Client: The target is a DUF6516 family protein from Halobacteria: MALTPTDLDGYARTDVYEDETLIRVSVRQTTDTAYPSGWRYTLHYGALTPYPPETLDDGTIRRYDNAHEDTRGHDLHVAPDPDPEIIQFPGMIDLYERFWSEVPKPRFGPSDDGGESS

The starting antibody Fv, numbered sequentially along its heavy (H:) and light (L:) chains, is: VH: QVHLVQSGSELKKPGASVKVSCKASGYSLTDLFIKWVRQAPGQGLEWMGWILALNGKPAYAQGFTGRFVFSLDTSVDTAFLEISSLKTEDTGIYYCATSPPPKKPGVYTNDGYLDVWGRGTLVTVSS VL: QSVLTQPPSASGTPGQSVNISCSGSSSNDGIDAIYWYQQLPGTAPKLLIYRNNKRASGVPDRFSGSKSDTSASLAISGLRSEDEADYYCATNDISLDAILFGGGTKLTVL

Predicted starting complex, target first:
């Protein structure tokens, strides 16, 4: 099923894996002017228990977030570098797909939550 | 068909301890997050935190980081909530809850989807 | 800390529709995914709505949910006496690694 902006709005899920890593996703639309893109998101891949330098001190391996969009833009956090990279926002759908292409875990999304069967 | 069976009501005095049990059936506890929720008399639902059976690692909501301990005994598929140094304001119903078991082995989803609840354990603390 | 605010009570007559609101504490603390729980008197909560607008298994379609940036609403159409219960919204607050419940709304069916 094709992913739409409406599907991602208000989508939040955390999956934890046997290797004690996790994927944490939170995506929503917003009219808050602190988020000029119209989106607020966190796309996180990390460890339950940090193990630097393979993780950052908070356990992050790779995370996209825009917590400070109106001042710093869109951040990419990648271990072992504690300083985030500022990226150009490609749109919420494209960023979501990019994240999944970069992490070594099975993709999930709004269409997967109900155990869809055809 | 996960079912959560909670232990019976407890009547305690201030300063005592209580240990509430939550037994999972239908699936191994090791496949589950066990979530804990308190409800004081006449009040709303209050999030306490969770424990992941995979590694036994608890997470506590702010306000529950002291006298409240989540634990597990996977040999009997049971999660526990222990409250020490009981106070009268600890009076309430304590629920355990979880979500459906994972569709893929080794993947454990943690979200707000709580469709399996125990019936609750009433803890009454009175002097 | 984020807070979800619900009206303490709501009422309606059989056959009518009612909406129960749920709002975040501020625009900066907007609402992520919203879940709705029904608690009948003397029973454990029951999941009604997950991720804003999806019905849990076995929930009648007269229950529906919606969400905007800072608020959410549970709509109950064709109100019945058995709908008399407490209703809680909840959110999965990623920043706190927690689920936050609203204060609850007591629905009376007159």
């Amino acid at each position: 099923m094709a992913l739409t902006p409406t599907d991602l709005d208000g989508y939040a899920r955390t999956d934890v894996y046997e290797d004690e890593t996790l994927i944490r996703v939170s995506v929503r639309q917003t009219t808050d002017t602190a988020y000029p893109s119209g989106w607020r998101y966190t796309l996180h891949y990390g460890a339950l228990t940090p193990y630097p330098p393979e993780t950052l001190d908070d356990g992050t391996i790779r995370r996209y977030d825009n917590a400070h969009e109106d001042t710093r833009g869109h951040d990419l956090h990648v271990a072992p570098d504690p300083d985030p990279e500022i990226i150009q926002f490609p749109g919420m759908i494209d960023l979501y797909e990019r994240f999944w292409s970069e992490v070594p875990k099975p993709r999930f999304g709004p269409s997967d939550d109900g155990g869809e069967s055809s | 068909q996960v079912h959560l069976v909670q232990s019976g009501s407890e009547l305690k005095k201030p300063g005592a301890s209580v240990k509430v049990s939550c037994k999972a059936s239908g699936y191994s506890l090791t496949d589950l997050f066990i979530k804990w929720v308190r409800q004081a008399p006449g009040q709303g639902l209050e999030w306490m935190g969770w424990i992941l059976a995979l590694n036994g690692k608890p997470a506590y909501a702010q306000g529950f980081t002291g006298r409240f301990v989540f634990s597990l005994d996977t040999s009997v598929d049971t999660a526990f909530l222990e409250i020490s140094s009981l106070k009268t304001e600890d009076t309430g119903i304590y629920y355990c809850a979880t979500s459906p078991p994972p569709k893929k082995p080794g993947v454990y989803t943690n979200d707000g989807y709580l469709d399996v609840w125990g019936r609750g354990t009433l803890v009454t603390v009175s002097s | 800390q984020s807070v979800l605010t619900q009206p303490p009570s709501a009422s309606g007559t059989p056959g009518q529709s009612v909406n129960i609101s749920c709002s975040g504490s501020s625009s900066n603390d907007g609402i992520d995914a919203i879940y709705w729980y029904q608690q009948l008197p003397g029973t454990a909560p029951k999941l009604l709505i997950y991720r804003n607008n999806k019905r849990a298994s076995g929930v009648p379609d007269r229950f529906s949910g919606s969400k905007s940036d800072t608020s959410a609403s549970l709509a109950i159409s064709g109100l019945r006496s058995e709908d008399e219960a407490d209703y809680y919204c909840a959110t999965n607050d990623i920043s706190l690694d927690a689920i936050l419940f609203g204060g609850g709304t007591k629905l009376t069916v007159l």

Consultant: Every structure and binding effect we discuss is computed rather than measured.

Client: I only have budget for predicted improvements. Does a trial with arginine in place of H:Val107, leucine in place of H:Tyr108 and proline in place of L:Ile94 qualify?

Consultant: It doesn't; predicted binding falls sharply. In the starting design, H:Val107 rests on target Asp15 and Tyr17, H:Tyr108 hydrogen-bonds to target Glu18 and the Val16 backbone, and L:Ile94 lies against target Arg24 and Ser26. The variant has no reliable pose, so I can't apportion blame.

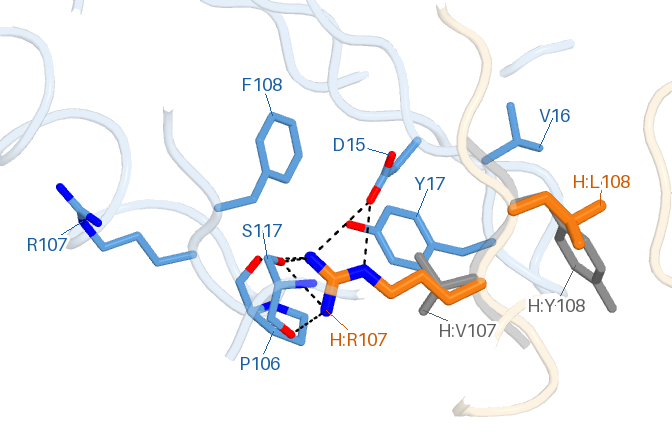
Arginine in place of H:Val107 and leucine in place of H:Tyr108 near target Asp15, Val16 and Tyr17, with old side chains gray, new ones orange and target residues blue. These views use one predicted model apiece and draw its polar contacts as dashes; some don't hold up in repeat predictions, and the text doesn't count them.

Client: Would glutamine in place of H:Asn55, lysine in place of L:Arg51 and threonine in place of L:Ile94 leave binding unaffected?

Consultant: Yes, essentially, in the predictions. Glutamine reaches target Glu20, and threonine hydrogen-bonds to Arg24. Lysine keeps the salt bridge to target Asp113 but loses contact with Tyr11 and Pro110. Gains and losses may cancel, and the starting design remains the current lead.

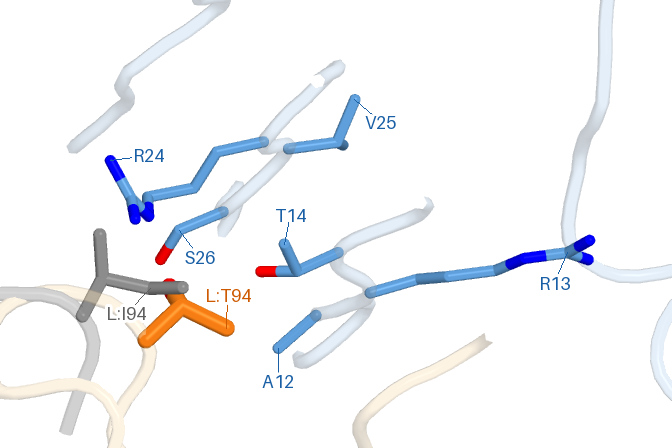
Threonine in place of L:Ile94, beside target Ala12, Arg13 and Arg24.

Client: Will asparagine in place of H:Gly106 bind worse?

Consultant: Yes, it is predicted to. This CDR-H3 glycine forms a backbone hydrogen bond with target Glu18, which asparagine merely leans against. The loop may need glycine's flexibility.

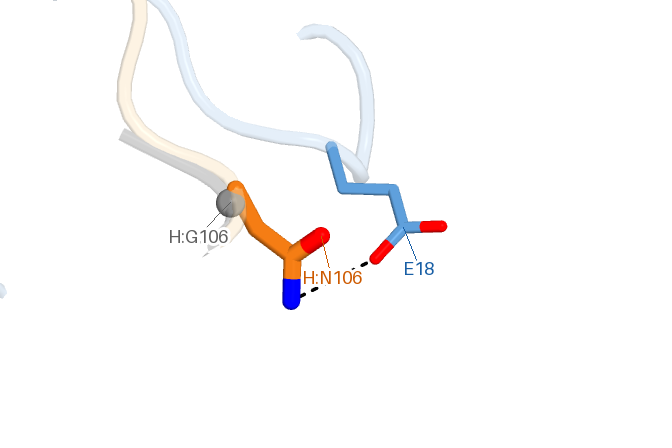
Asparagine in place of H:Gly106, beside target Glu18.

Client: How's binding affected by glutamine in place of both H:Asn110 and L:Ile94?

Consultant: It isn't, really, as modelled. H:Gln110 keeps the backbone bond to target Thr14, which needs no particular side chain. L:Gln94 adds a hydrogen bond to target Arg24, while H:Tyr108 loses its packing against Glu18. Neither replacement is kept.

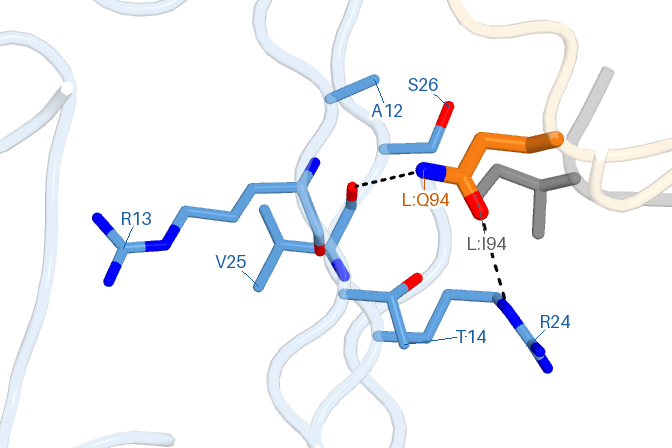
Glutamine in place of L:Ile94, beside target Ala12, Arg24 and Ser26.

Client: Do arginine in place of H:Tyr108, alanine in place of H:Tyr113 and phenylalanine in place of L:Ile94 merit my budget?

Consultant: They do; predicted binding goes up, and this becomes the current lead. Arginine keeps tyrosine's hold on target Val16 and turns the hydrogen bond with Glu18 into a salt bridge. Phenylalanine covers target Arg24 and Ser26, as isoleucine does, and neither residue at H:113 makes lasting contact. The charge pairing plausibly helps, despite hydrogen bonds lost elsewhere, but this trial can't separate the replacements.

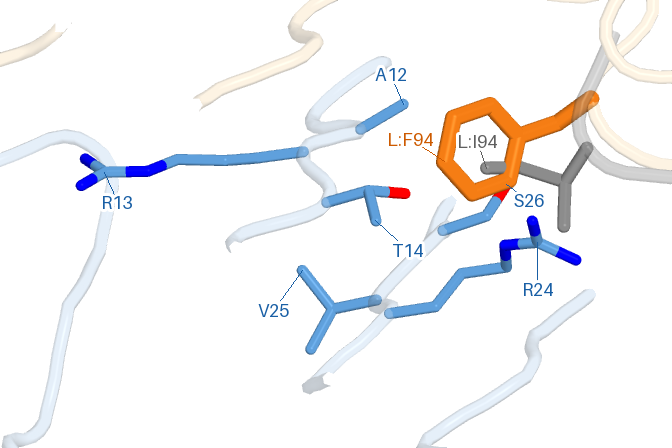
Phenylalanine in place of L:Ile94, beside target Arg24 and Ser26.

Client: Is it true that asparagine in place of H:Leu54 and valine in place of L:Gly30 would change nothing?

Consultant: No, predicted binding drops steeply, with no dependable pose. In the current lead, H:Leu54 only brushes the target around Val16 and Glu18, and L:Gly30 grazes Arg28. Such light contacts don't explain so large a loss.

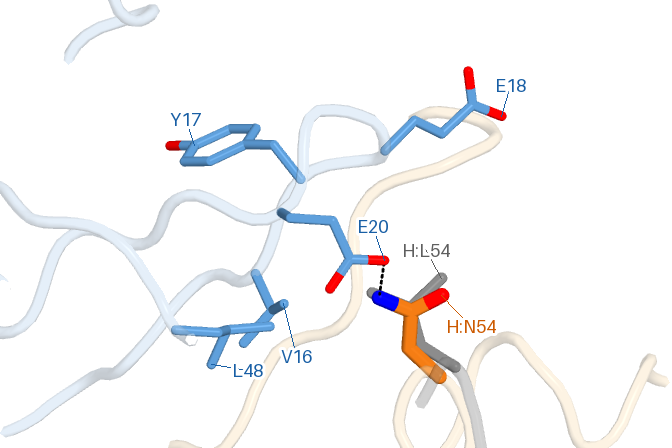
Asparagine in place of H:Leu54, near target Val16, Glu18 and Glu20.

Client: Does binding suffer with histidine in place of H:Lys104, lysine in place of H:Arg108 and isoleucine in place of L:Asp97?

Consultant: Yes, it is predicted to be worse. H:104 loses its hydrogen bond to the backbone of target Gly115, H:108 its salt bridge to Glu18, and L:97 its salt bridge to Arg24. The pose also shifts, so the cause may be shared.

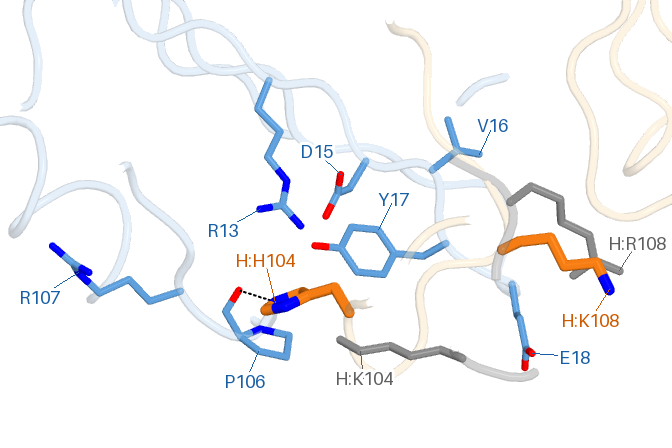
Lysine in place of H:Arg108 and histidine in place of H:Lys104 near target Arg13, Val16 and Glu18, with the old binder laid onto the new pose.

Client: What does threonine in place of H:Leu54 do?

Consultant: It weakens predicted binding. The shorter, more polar side chain gives up leucine's glancing contacts, and elsewhere L:Asp97 loses its salt bridge to target Arg24. Leucine may help seat the antibody.

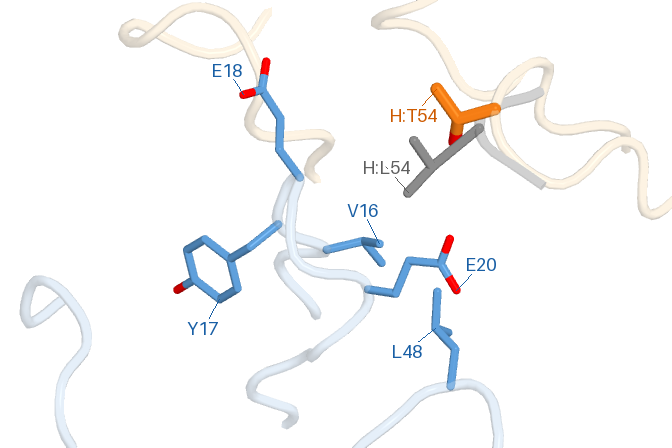
Threonine in place of H:Leu54, near target Val16, Glu18 and Leu48.

Client: Should I fund lysine in place of H:Arg108 with histidine in place of L:Asp32?

Consultant: No; predicted binding goes down. Lysine retains only the backbone bond to target Val16, losing the Glu18 salt bridge. In CDR-L1, histidine lacks the negative charge that pairs aspartate with target Arg28. Either loss could matter.

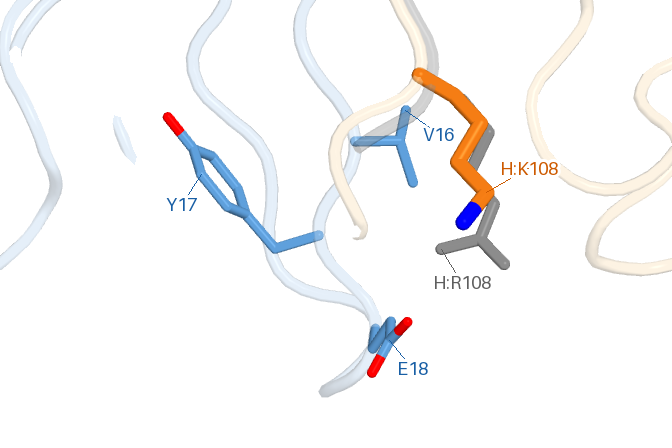
Lysine in place of H:Arg108, beside target Val16, Tyr17 and Glu18.

Client: Would aspartate in place of H:Pro102 leave binding unaffected?

Consultant: No, predicted binding rises, so it joins the current lead. Proline has no lasting target contact, whereas aspartate forms a salt bridge with target Arg13. That attraction seems to outweigh the like charge of nearby target Asp15.

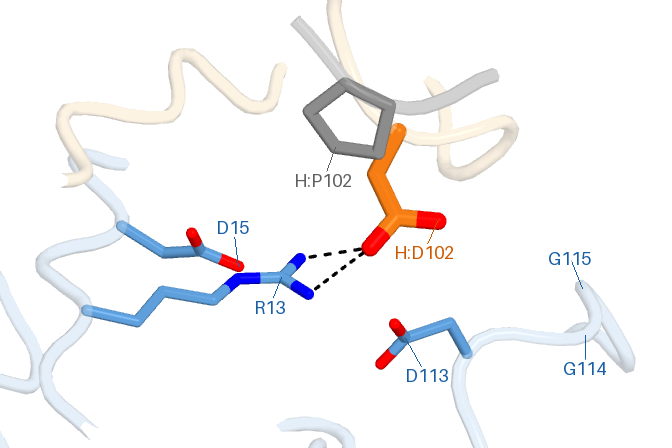
Aspartate in place of H:Pro102, near target Arg13 and Asp15.

Client: Is a variant with proline in place of H:Lys103 and aspartate in place of H:Asn110 going to bind worse?

Consultant: No, far better in the predictions, and both join the current lead. The contacts don't explain it. Proline gives up lysine's faint touch on target Gly115, aspartate keeps the backbone bond to Thr14, and H:Asp102 no longer sits near either Arg13 or Asp15. Proline might stiffen the loop usefully, but neither replacement is tested alone.

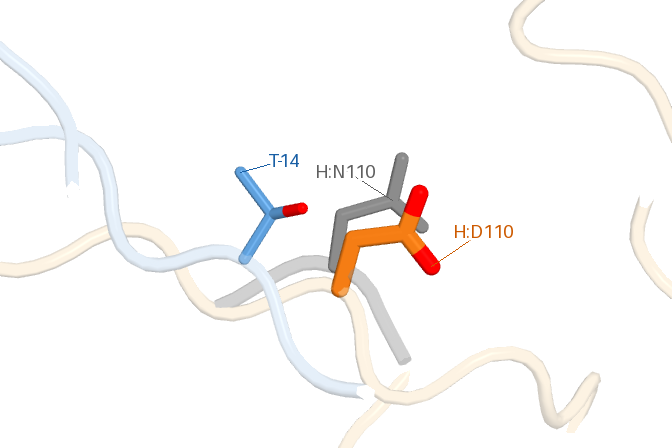
Aspartate in place of H:Asn110, beside target Thr14.

Client: How's binding affected by arginine in place of H:Gly106?

Consultant: Very negatively, as modelled. Glycine skims target Val16, Tyr17 and Glu18, while arginine finds no stable partner, and L:Asp29 loses its hydrogen bond to target Arg28. Together with the asparagine result, this suggests the loop tolerates a side chain here poorly.

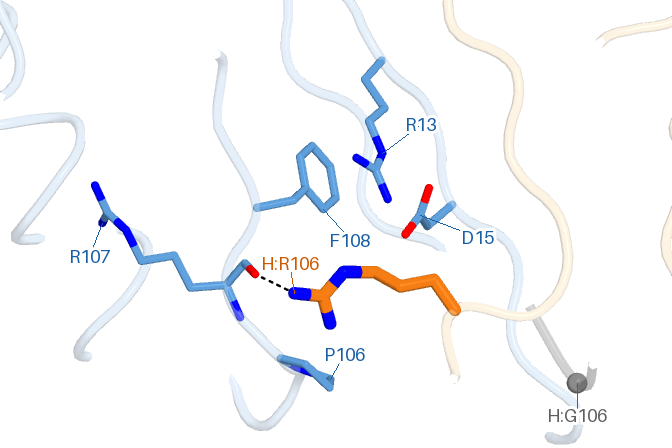
Arginine in place of H:Gly106 near target Arg13 and Asp15, with the old binder laid onto the new pose.

Client: Do phenylalanine in place of H:Leu52 and glycine in place of L:Ile31 qualify for my budget?

Consultant: They don't; predicted binding goes down. The new ring presses on target Val16, which leucine only grazes, but H:Phe33 loses its own contact there. Glycine, like isoleucine, scarcely meets target Arg28, yet L:Asp29 and L:Asp69 both lose their bonds to it. Crowding or a looser CDR-L1 could be responsible.

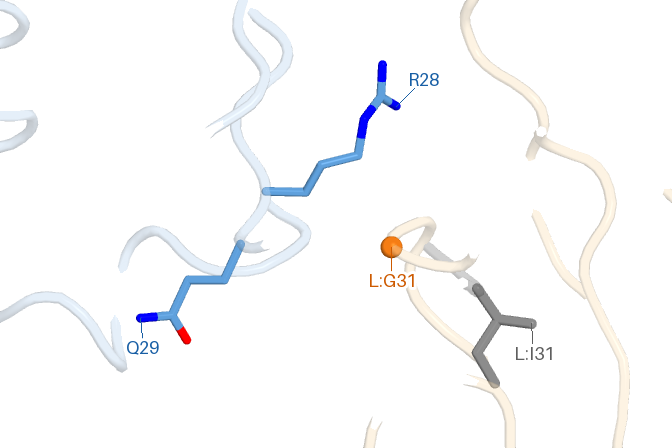
Glycine in place of L:Ile31 near target Arg28 and Gln29, with the old binder laid onto the new pose.

Client: Is it true that lysine in place of H:Phe33 would make no difference?

Consultant: No, predicted binding drops sharply. This CDR-H1 ring covers target Val16, whereas lysine just brushes Thr14. The pose shifts, with H:Val107 leaving target Asp15 and Tyr17 and H:Arg108 losing its backbone bond to Val16. That valine appears to need a hydrophobic partner.

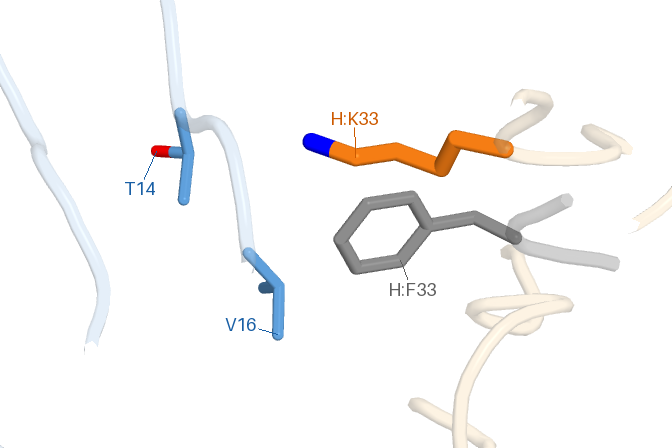
Lysine in place of H:Phe33, near target Thr14 and Val16.

Client: Will lysine in place of H:Arg108, on its own, bind worse?

Consultant: Yes, far worse by prediction. The backbone bond survives, but the packing on target Val16 and the Glu18 salt bridge go. Positive charge alone seems insufficient; arginine's longer reach and flat tip probably let it engage both residues.

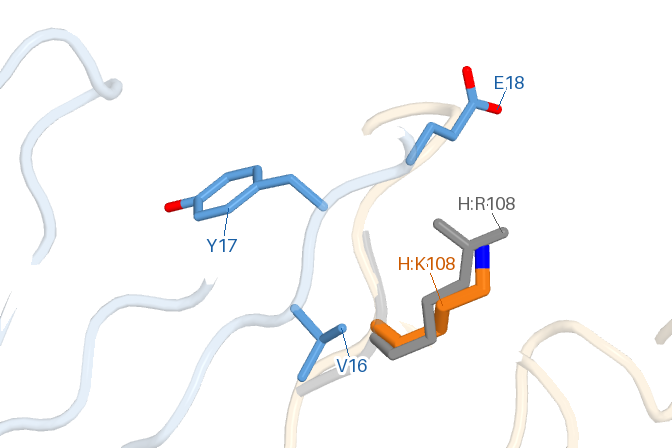
Lysine in place of H:Arg108, beside target Val16 and Glu18.

Client: What about arginine in place of H:Thr109, tryptophan in place of L:Ile31 and lysine in place of L:Phe94?

Consultant: Predicted binding is much weaker. Arginine forfeits threonine's hydrogen bond to target Asp15 and puts positive charge beside Arg13. Lysine abandons the packing on target Ala12, Arg24 and Ser26 and approaches Arg40. Tryptophan gains a backbone hydrogen bond with target Arg28, but repulsion plausibly dominates.

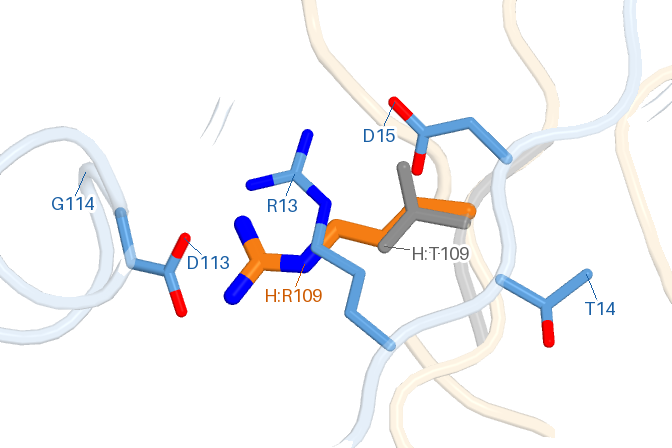
Arginine in place of H:Thr109, beside target Arg13, Thr14 and Asp15.

Client: Which design comes out best?

Consultant: The current lead, carrying H:Asp102, H:Pro103, H:Arg108, H:Asp110, H:Ala113 and L:Phe94. It is predicted to bind far better than the starting design, with a confidently modelled interface: VH: QVHLVQSGSELKKPGASVKVSCKASGYSLTDLFIKWVRQAPGQGLEWMGWILALNGKPAYAQGFTGRFVFSLDTSVDTAFLEISSLKTEDTGIYYCATSPPDPKPGVRTDDGALDVWGRGTLVTVSS VL: QSVLTQPPSASGTPGQSVNISCSGSSSNDGIDAIYWYQQLPGTAPKLLIYRNNKRASGVPDRFSGSKSDTSASLAISGLRSEDEADYYCATNDFSLDAILFGGGTKLTVL

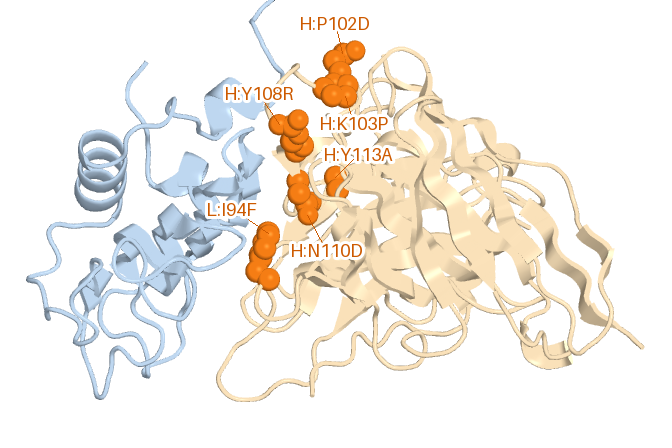
The whole final complex, with the target pale blue, the binder pale orange and side chains that differ from the start as orange spheres.

Client: So what does this target want from a binder?

Consultant: The predictions favor a CDR-H3 laid along the target strand from Arg13 to Tyr17, with backbone bonds from H:108 to Val16 and H:110 to Thr14. They favor arginine at H:108 for target Glu18, a hydrophobic ring at H:33 for Val16, glycine at H:106 and leucine at H:54. H:Val107 and H:Thr109 supply packing and a hydrogen bond around target Asp15. H:Asp102 helps, as does the combination of H:Pro103 and H:Asp110, though the final contacts don't show why.

On the light chain, the favored design meets target Arg24, Arg28 and Arg40 with aspartates at L:97, L:32, L:69 and L:29, and target Asp113 with L:Arg51. L:94 seems to accept varied uncharged side chains that pack against target Arg24.

The predictions argue against adding a side chain at H:106, putting lysine at H:33 or H:108, or shortening H:54 to a polar residue. Less certainly, since those replacements come in combinations, they discourage removing the light-chain aspartates or placing positive charge at H:109 and L:94, close to the target's arginines.